# Designing a minibinder against argininosuccinate lyase

The target is argininosuccinate lyase from Caenimonas koreensis, possibly a single domain of it.

Target sequence: MLLAALLPIANTAVAGDADFVLSNRTGYDIESVFVVPTKQKNWGKDHLGDGILANGKSRKISFDKQSTNCVYDIAIHWVGYDSSHDRSWERIDLCAIHKISLYYNEKTDVTTMKAE

Starting binder: MKALLKRIIPLINYGGNPMGKLKFEVTDNSGRKFPAPVYVAIDEKGEAEALIDVPKDITLSEAVQNRLKAIAENAYKLKVETGISLEGEEFELS

Predicted structure:
């Protein structure tokens, strides 16, 4: 009698696996990127710190390895524009999405988040 | 140790709560300068909360951190409530 107790893959692959790469393909420079668990009280701190994410550049955004959260709200603030131009997206599953590109269509004034 | 408030950047609200990024430049007693962004949120009761983000190689004492948070909270509340900006002002941290 052999128990094929395959240890469940207890690596709950979602734990600490919300890391992703953000690519700025909008034509505009990004001053601030906020990524916080959905329903948090505020945007917390900027993942860019005192820097920017220039047009055409990418940045890896990493989270606490012990975090089990997968669902985040994301906001961006543009260099040289007031907050009326800020864009946000809610309830993004960052355990399923590890590469995000931002695009901007000047004819429609729409910023698009594309999961890749 | 002194902090120059260079910019107050209002941000999109979260859950109706005003948010701001206050960009300070800190000069220590040796003349070294470093950035110290402070993120301020104002809750529905009007109470401010601040989070300091300094470079990884910088350690601020608890007293300096508390002083900088208080300055940032006051400056952001003043901006939100009255429109008065303290950009360009310098503050003693220690």
């Amino acid at each position: 009698m052999l128990l094929a107790a395959l240890l469940p893959i207890a690596n709950t692959a979602v734990a600490g696996d919300a890391d992703f790469v953000l690519s700025n393909r909008t034509g505009y420079d990004i001053e601030s990127v906020f990524v916080v668990p959905t329903k948090q009280k505020n945007w917390g701190k900027d993942h860019l710190g005192d820097g920017i994410l220039a047009n055409g550049k990418s940045r890896k955004i990493s989270f606490d390895k012990q975090s089990t959260n997968c669902v985040y709200d994301i906001a961006i603030h543009w260099v040289g524009y007031d907050s009326s131009h800020d864009r946000s997206w809610e309830r993004i599953d960052l355990c399923a999405i590890h590469k995000i590109s931002l695009y901007y269509n000047e004819k429609t004034d729409v910023t698009t988040m594309k999961a890749e | 140790m002194k902090a120059l408030l260079k910019r107050i950047i209002p941000l999109i609200n979260y859950g109706g709560n005003p948010m701001g990024k206050l960009k300070f430049e800190v000069t220590d007693n040796s003349g070294r300068k470093f950035p110290a962004p402070v993120y301020v949120a104002i809750d529905e009761k009007g109470e401010a909360e601040a989070l300091i983000d300094v470079p990884k190689d910088i350690t601020l004492s608890e007293a300096v951190q508390n002083r900088l948070k208080a300055i940032a909270e006051n400056a952001y509340k003043l901006k939100v409530e009255t429109g008065i900006s303290l950009e360009g002002e310098e503050f003693e941290l220690s």

Every structure and effect described here comes from computational prediction, not from measurement.

## The binder's sheet and its loops

We begin with L86->A. Applied to this binder, the substitution is predicted to be neutral for binding. Neither leucine nor alanine holds a steady contact with the target from this loop position, which probably explains the indifference. L86 stays.

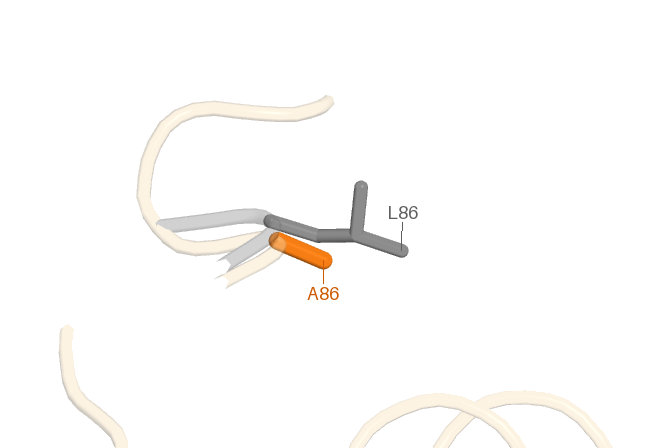
Binder substitution L86->A, with no target residue near enough to draw; close-ups show the old side chain in gray, the new one in orange and target residues in blue. Dashes in these pictures mark polar contacts in a single prediction; the discussion ignores those that don't recur across predictions.

It seems that K23->N, placed in the same design, is unfavorable to predicted binding. On binder strand 2, K23 forms salt bridges with the target's E31 and D50, whereas the shorter, uncharged asparagine makes no lasting contact. Binder K21 also loses its bonds to target E31 and S32. Gains elsewhere, including a salt bridge from binder R7 to target E31, apparently do not compensate, so K23 is kept.

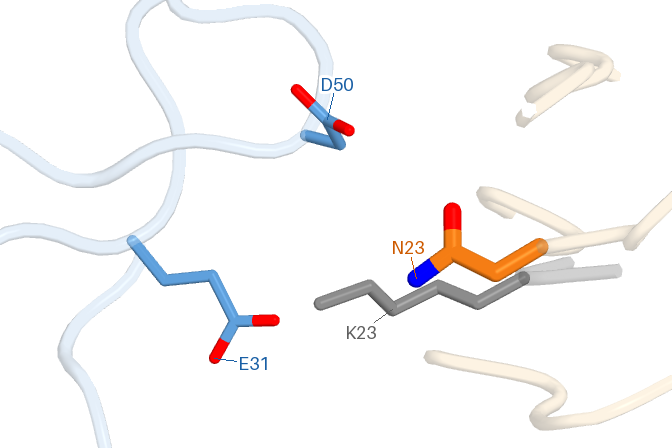
Binder substitution K23->N, with target E31 and D50.

The computed effect of L51->F on binding, judged against the best design so far, is a reduction. Leucine, on strand 4, rests against target K45. Phenylalanine cannot be placed with confidence, so the idea that its rigid ring is too bulky here remains a guess. L51 stays.

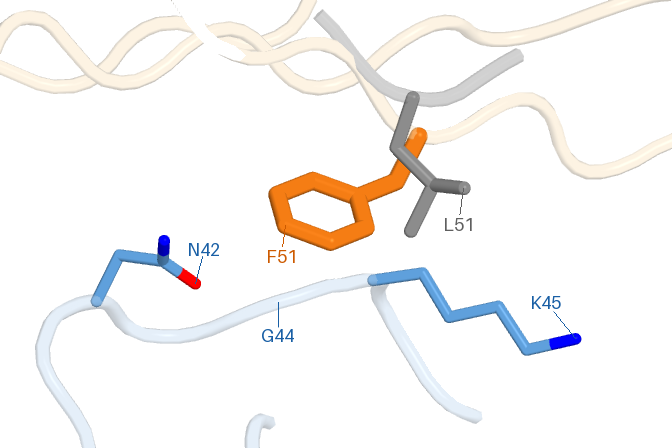
Binder substitution L51->F, with target N42, G44 and K45.

In the next step, I12->M is predicted to benefit binding. Isoleucine in this binder loop lies against target W43 and D86 and hydrogen-bonds to them through its backbone. Methionine keeps all of this and also reaches target S88, suggesting that a longer, more flexible side chain covers the patch better. M12 is carried forward.

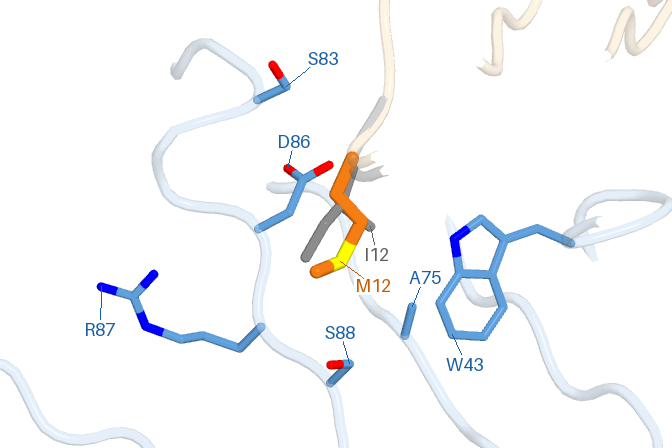
Binder substitution I12->M, with target residues including W43, D86 and S88.

The pair M12->I and K23->Y appears unfavorable to modelled binding. Returning to isoleucine gives up the contact with target S88. Tyrosine at 23 hydrogen-bonds to target E31 and leans on D50, but lacks the charge for lysine's salt bridges. Binder K21 also loses its bridge to target E31, and binder P37 comes away from target D50. The reversal undoes an earlier gain, so we cannot tell how much of the loss belongs to tyrosine. Neither substitution is kept.

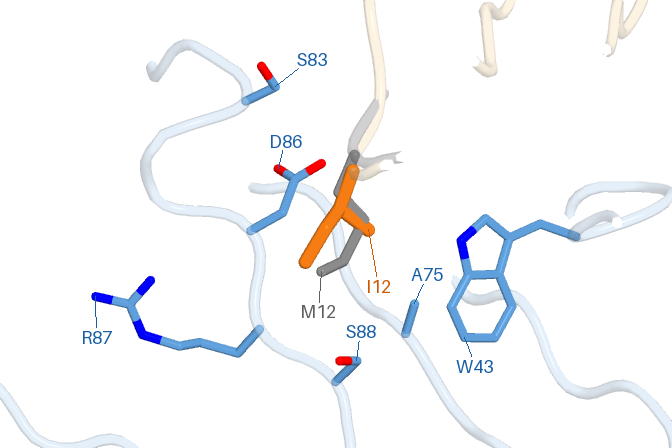
Binder substitution M12->I, with target residues including W43, D86 and S88.

## The strands facing the target's K45 loop

The predicted effect of D53->N on binding is a reduction. In the best design so far, this strand 4 aspartate only grazes target D46 and G49, and asparagine grazes those and K45. Such faint contacts do not explain the result. D53 does form a salt bridge with target K45 in the starting model, so its negative charge may still matter. It is retained.

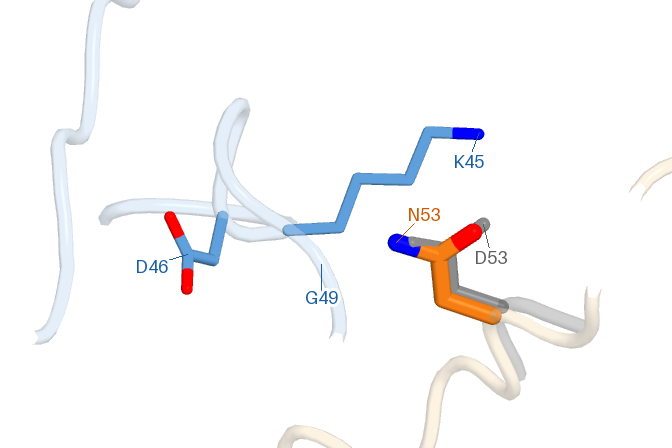
Binder substitution D53->N, with target K45, D46 and G49.

Applied to the same strand, E49->Q is expected to be neutral for binding. Glutamate just brushes target N42, and glutamine has no steady partner. This step also turns an acid into an amide, but here there seems to be little to lose. The design keeps E49.

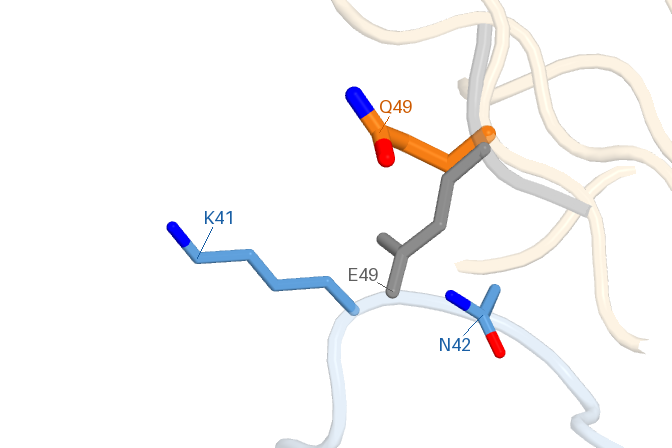
Binder substitution E49->Q, with target K41 and N42.

Placed in the best design so far, Y39->H seems unfavorable to computed binding. From strand 3, tyrosine spreads across target F34, G44, K45 and D46. Histidine hydrogen-bonds to the backbone of D46 and keeps most of the packing, but no longer covers G44. The larger ring probably fits this surface more fully, and Y39 stays.

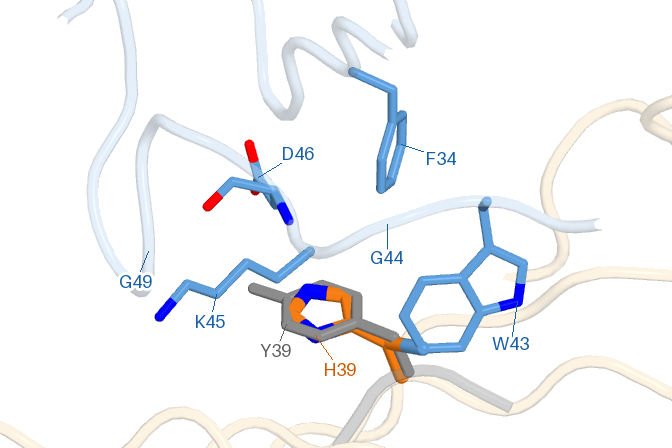
Binder substitution Y39->H, with target residues including F34, G44, K45 and D46.

The modelled effect of Y39->K on binding is a large reduction. Tyrosine's broad contact gives way to a prediction too uncertain to assign lysine any partners. A flexible chain is plausibly a poor replacement for a flat ring, especially when it brings positive charge near target K45. Y39 again stays.

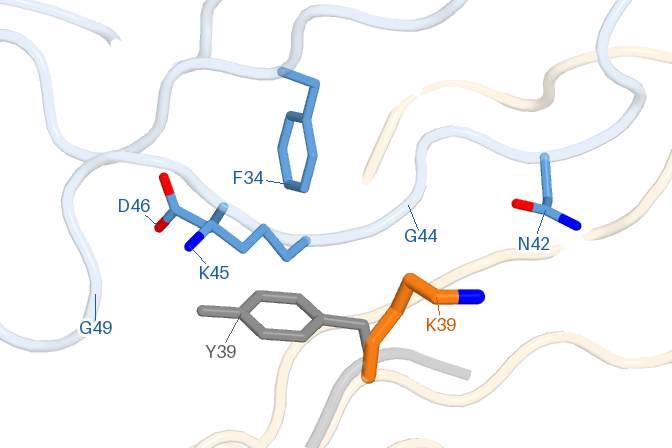
Binder substitution Y39->K, with target residues including F34, G44, K45 and D46.

## The binder loop along target W43 and its neighbouring strands

Together, Y14->L and D43->E are predicted to be strongly detrimental to binding. Binder Y14 nestles among target V36, Q40, K41, N42, W43 and D73, hydrogen-bonding to D73 and to the backbone of K39 and Q40. Binder D43, on strand 3, has no steady contact. The variant cannot be positioned reliably. Leucine, with less reach and no polar tip, is the likelier cause, but this step does not separate the substitutions. Both are dropped.

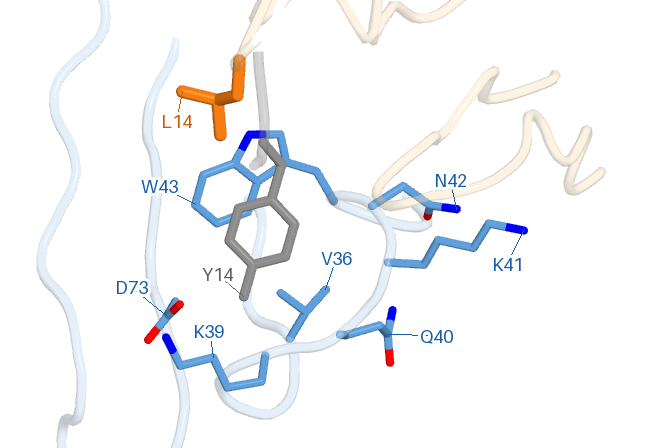
Binder substitution Y14->L, laid onto the earlier design's pose, with target residues including V36, Q40, W43 and D73.

It seems that P10->N with N17->P is highly unfavorable to predicted binding. P10, on strand 1, only skims target H77 and S83, while the loop residue N17 hydrogen-bonds to the backbone of target K41. The new arrangement is too uncertain to read. Proline restricts the backbone, so removing one and adding another may distort the binding loop between them. Neither change is kept.

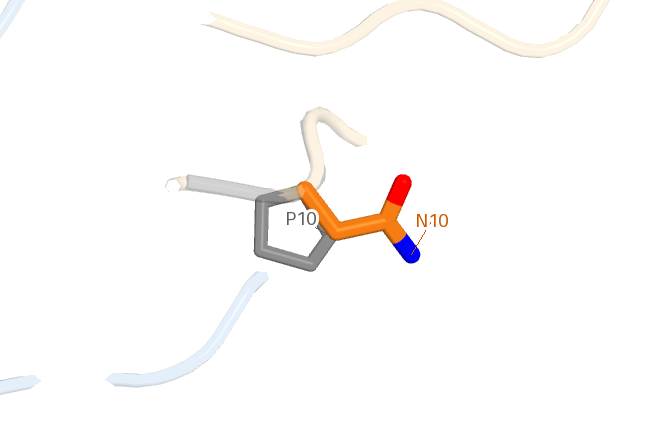
Binder substitution P10->N, with no target residue near enough to draw.

Judged against the best design so far, the computed effect of N17->H with Y39->R is a reduction in binding. Histidine loses the hydrogen bond to target K41. Arginine hydrogen-bonds to target N42 and to the backbone of G44, against which it also lies, but abandons tyrosine's packing against F34, K45 and D46. Some contacts appear elsewhere, while binder M12 loses its backbone bond to target W43. The result fits a preference for tyrosine at 39, though H17 may contribute. Both substitutions are set aside.

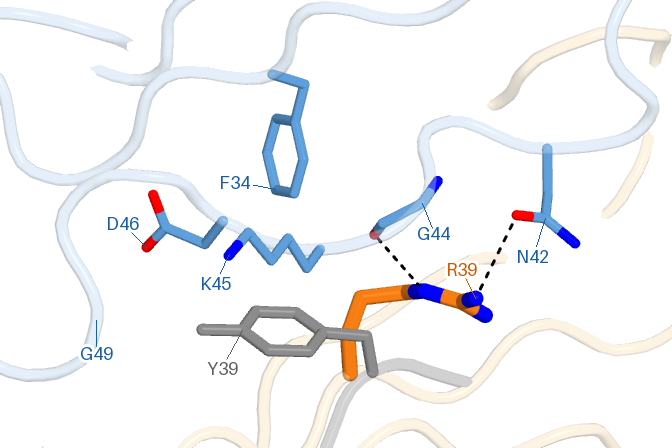
Binder substitution Y39->R, with target residues including F34, N42, G44 and K45.

Applied together, L11->N and A41->G are predicted to be very detrimental to binding. Binder L11 sits against target F34 and H77, and A41, on strand 3, against target N42. In the variant the binder shifts: N11 makes a backbone hydrogen bond to target S83, G41 scarcely reaches target W43, and M12 loses its hold on W43 and its backbone bond to target D86. Either original side chain, or both, may help seat the loop, and both are retained.

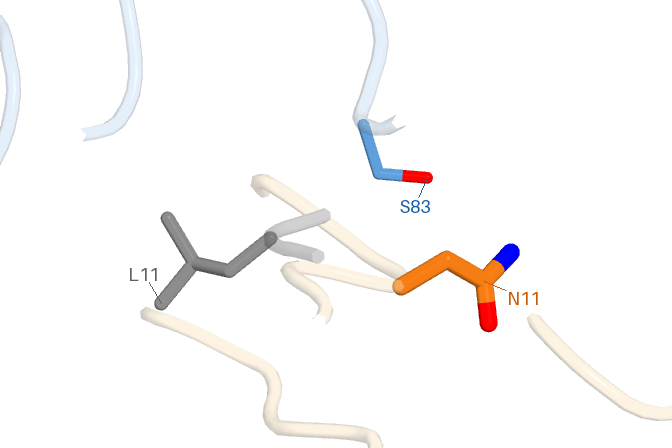
Binder substitution L11->N, with the old binder laid onto the new pose and target S83 drawn.

Placed in the best design so far, Y14->R appears favorable to modelled binding. Like tyrosine, arginine lies along target K41, N42, W43 and D73 and hydrogen-bonds to the target backbone, now at T38 and Q40. It also replaces the hydrogen bond to D73 with a salt bridge, a likely source of the gain. Next door, binder N13 picks up bonds to target N42 and W43, although binder I9 loses contact with target H77, and M12 with target W43. R14 is carried forward.

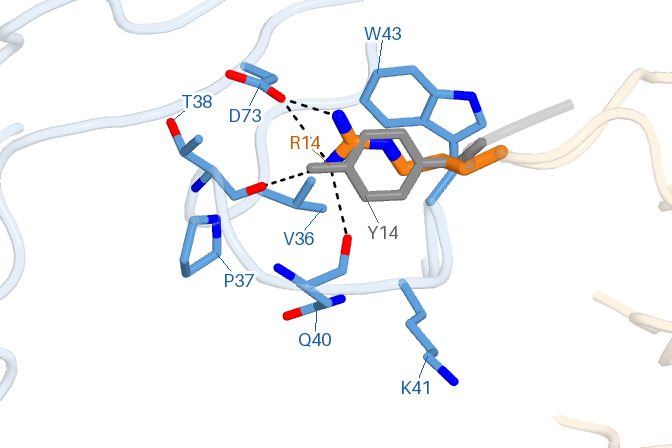
Binder substitution Y14->R, with target residues including T38, Q40, W43 and D73.

The predicted effect of N13->K with P37->L on binding is an improvement. Lysine gives up asparagine's bonds to target N42 and W43 and only brushes W43. Meanwhile, binder M12 regains its hold on target W43, and I9 returns to target H77. On strand 3, leucine covers target G49 and D50 as proline does, while a few neighbouring contacts with target F34 and D50 lapse. The loop may settle better, or leucine may fit more closely, but neither substitution can take the credit alone. Both are carried forward.

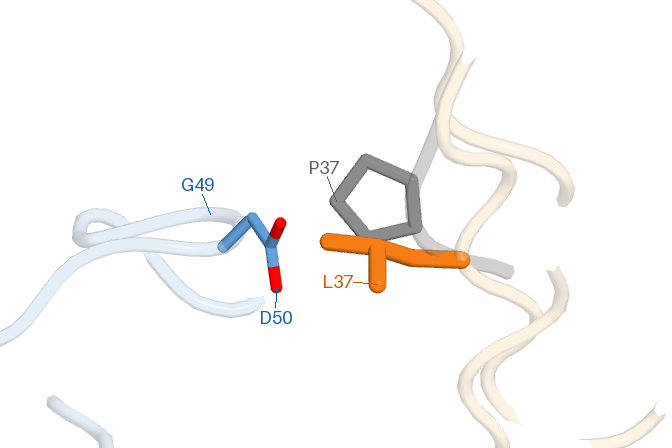
Binder substitution P37->L, with target G49 and D50.

Applied to this new design, M12->R with E49->H is predicted to be strongly detrimental to binding. Arginine keeps the backbone bonds to target W43 and D86 and adds a bond to the D86 backbone, but loses methionine's packing against W43 and S88. Binder E49 by now hydrogen-bonds to target N42, whereas histidine finds no steady partner. Either loss could matter, and both substitutions are discarded.

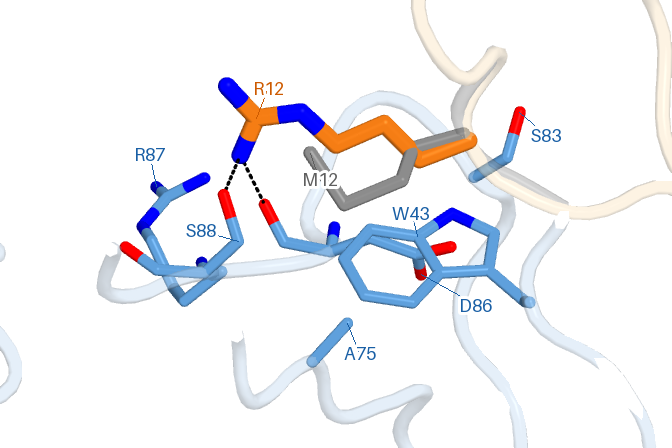
Binder substitution M12->R, with target residues including W43, D86 and S88.

## The whole interface

The best design overall carries I12->M, N13->K, Y14->R and P37->L. It is predicted to bind far better than the starting binder, and its interface is modelled with confidence.

Final binder: MKALLKRIIPLMKRGGNPMGKLKFEVTDNSGRKFPALVYVAIDEKGEAEALIDVPKDITLSEAVQNRLKAIAENAYKLKVETGISLEGEEFELS

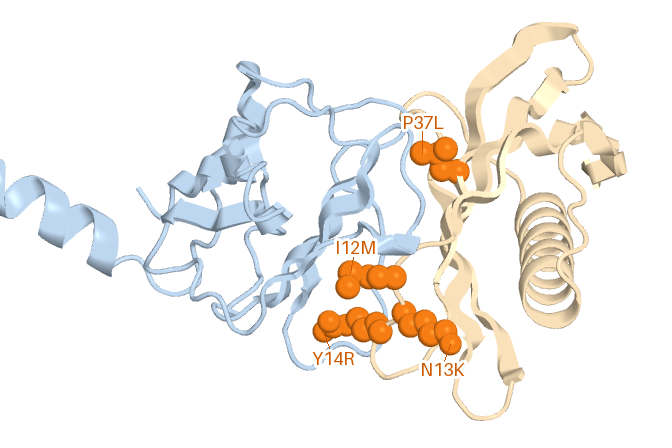
The final complex, with the target in pale blue, the binder in pale orange and the side chains that differ from the start as orange spheres.

The predictions favor a binder loop that combines nonpolar packing with a well-placed charge: leucine at 11 against target F34 and H77, methionine at 12 across W43, D86 and S88, and arginine at 14 paired with D73. On the binder's sheet, they favor tyrosine at 39 across target F34 and the G44 to D46 stretch, with leucine at 51 and aspartate at 53 near target K45. The target's acidic E31, D46 and D50 are met by binder R7, K21 and K23, of which only K23 is tested directly. Binder K13 and L37 are favored as a pair.

The same predictions argue against asparagine in place of the charged residues at binder positions 23 and 53, phenylalanine at 51, and histidine or a long basic side chain at 39. Less certainly, since the evidence comes from paired substitutions, they also discourage polar side chains at 11 and 12, leucine at 14, and moving prolines around the binding loop.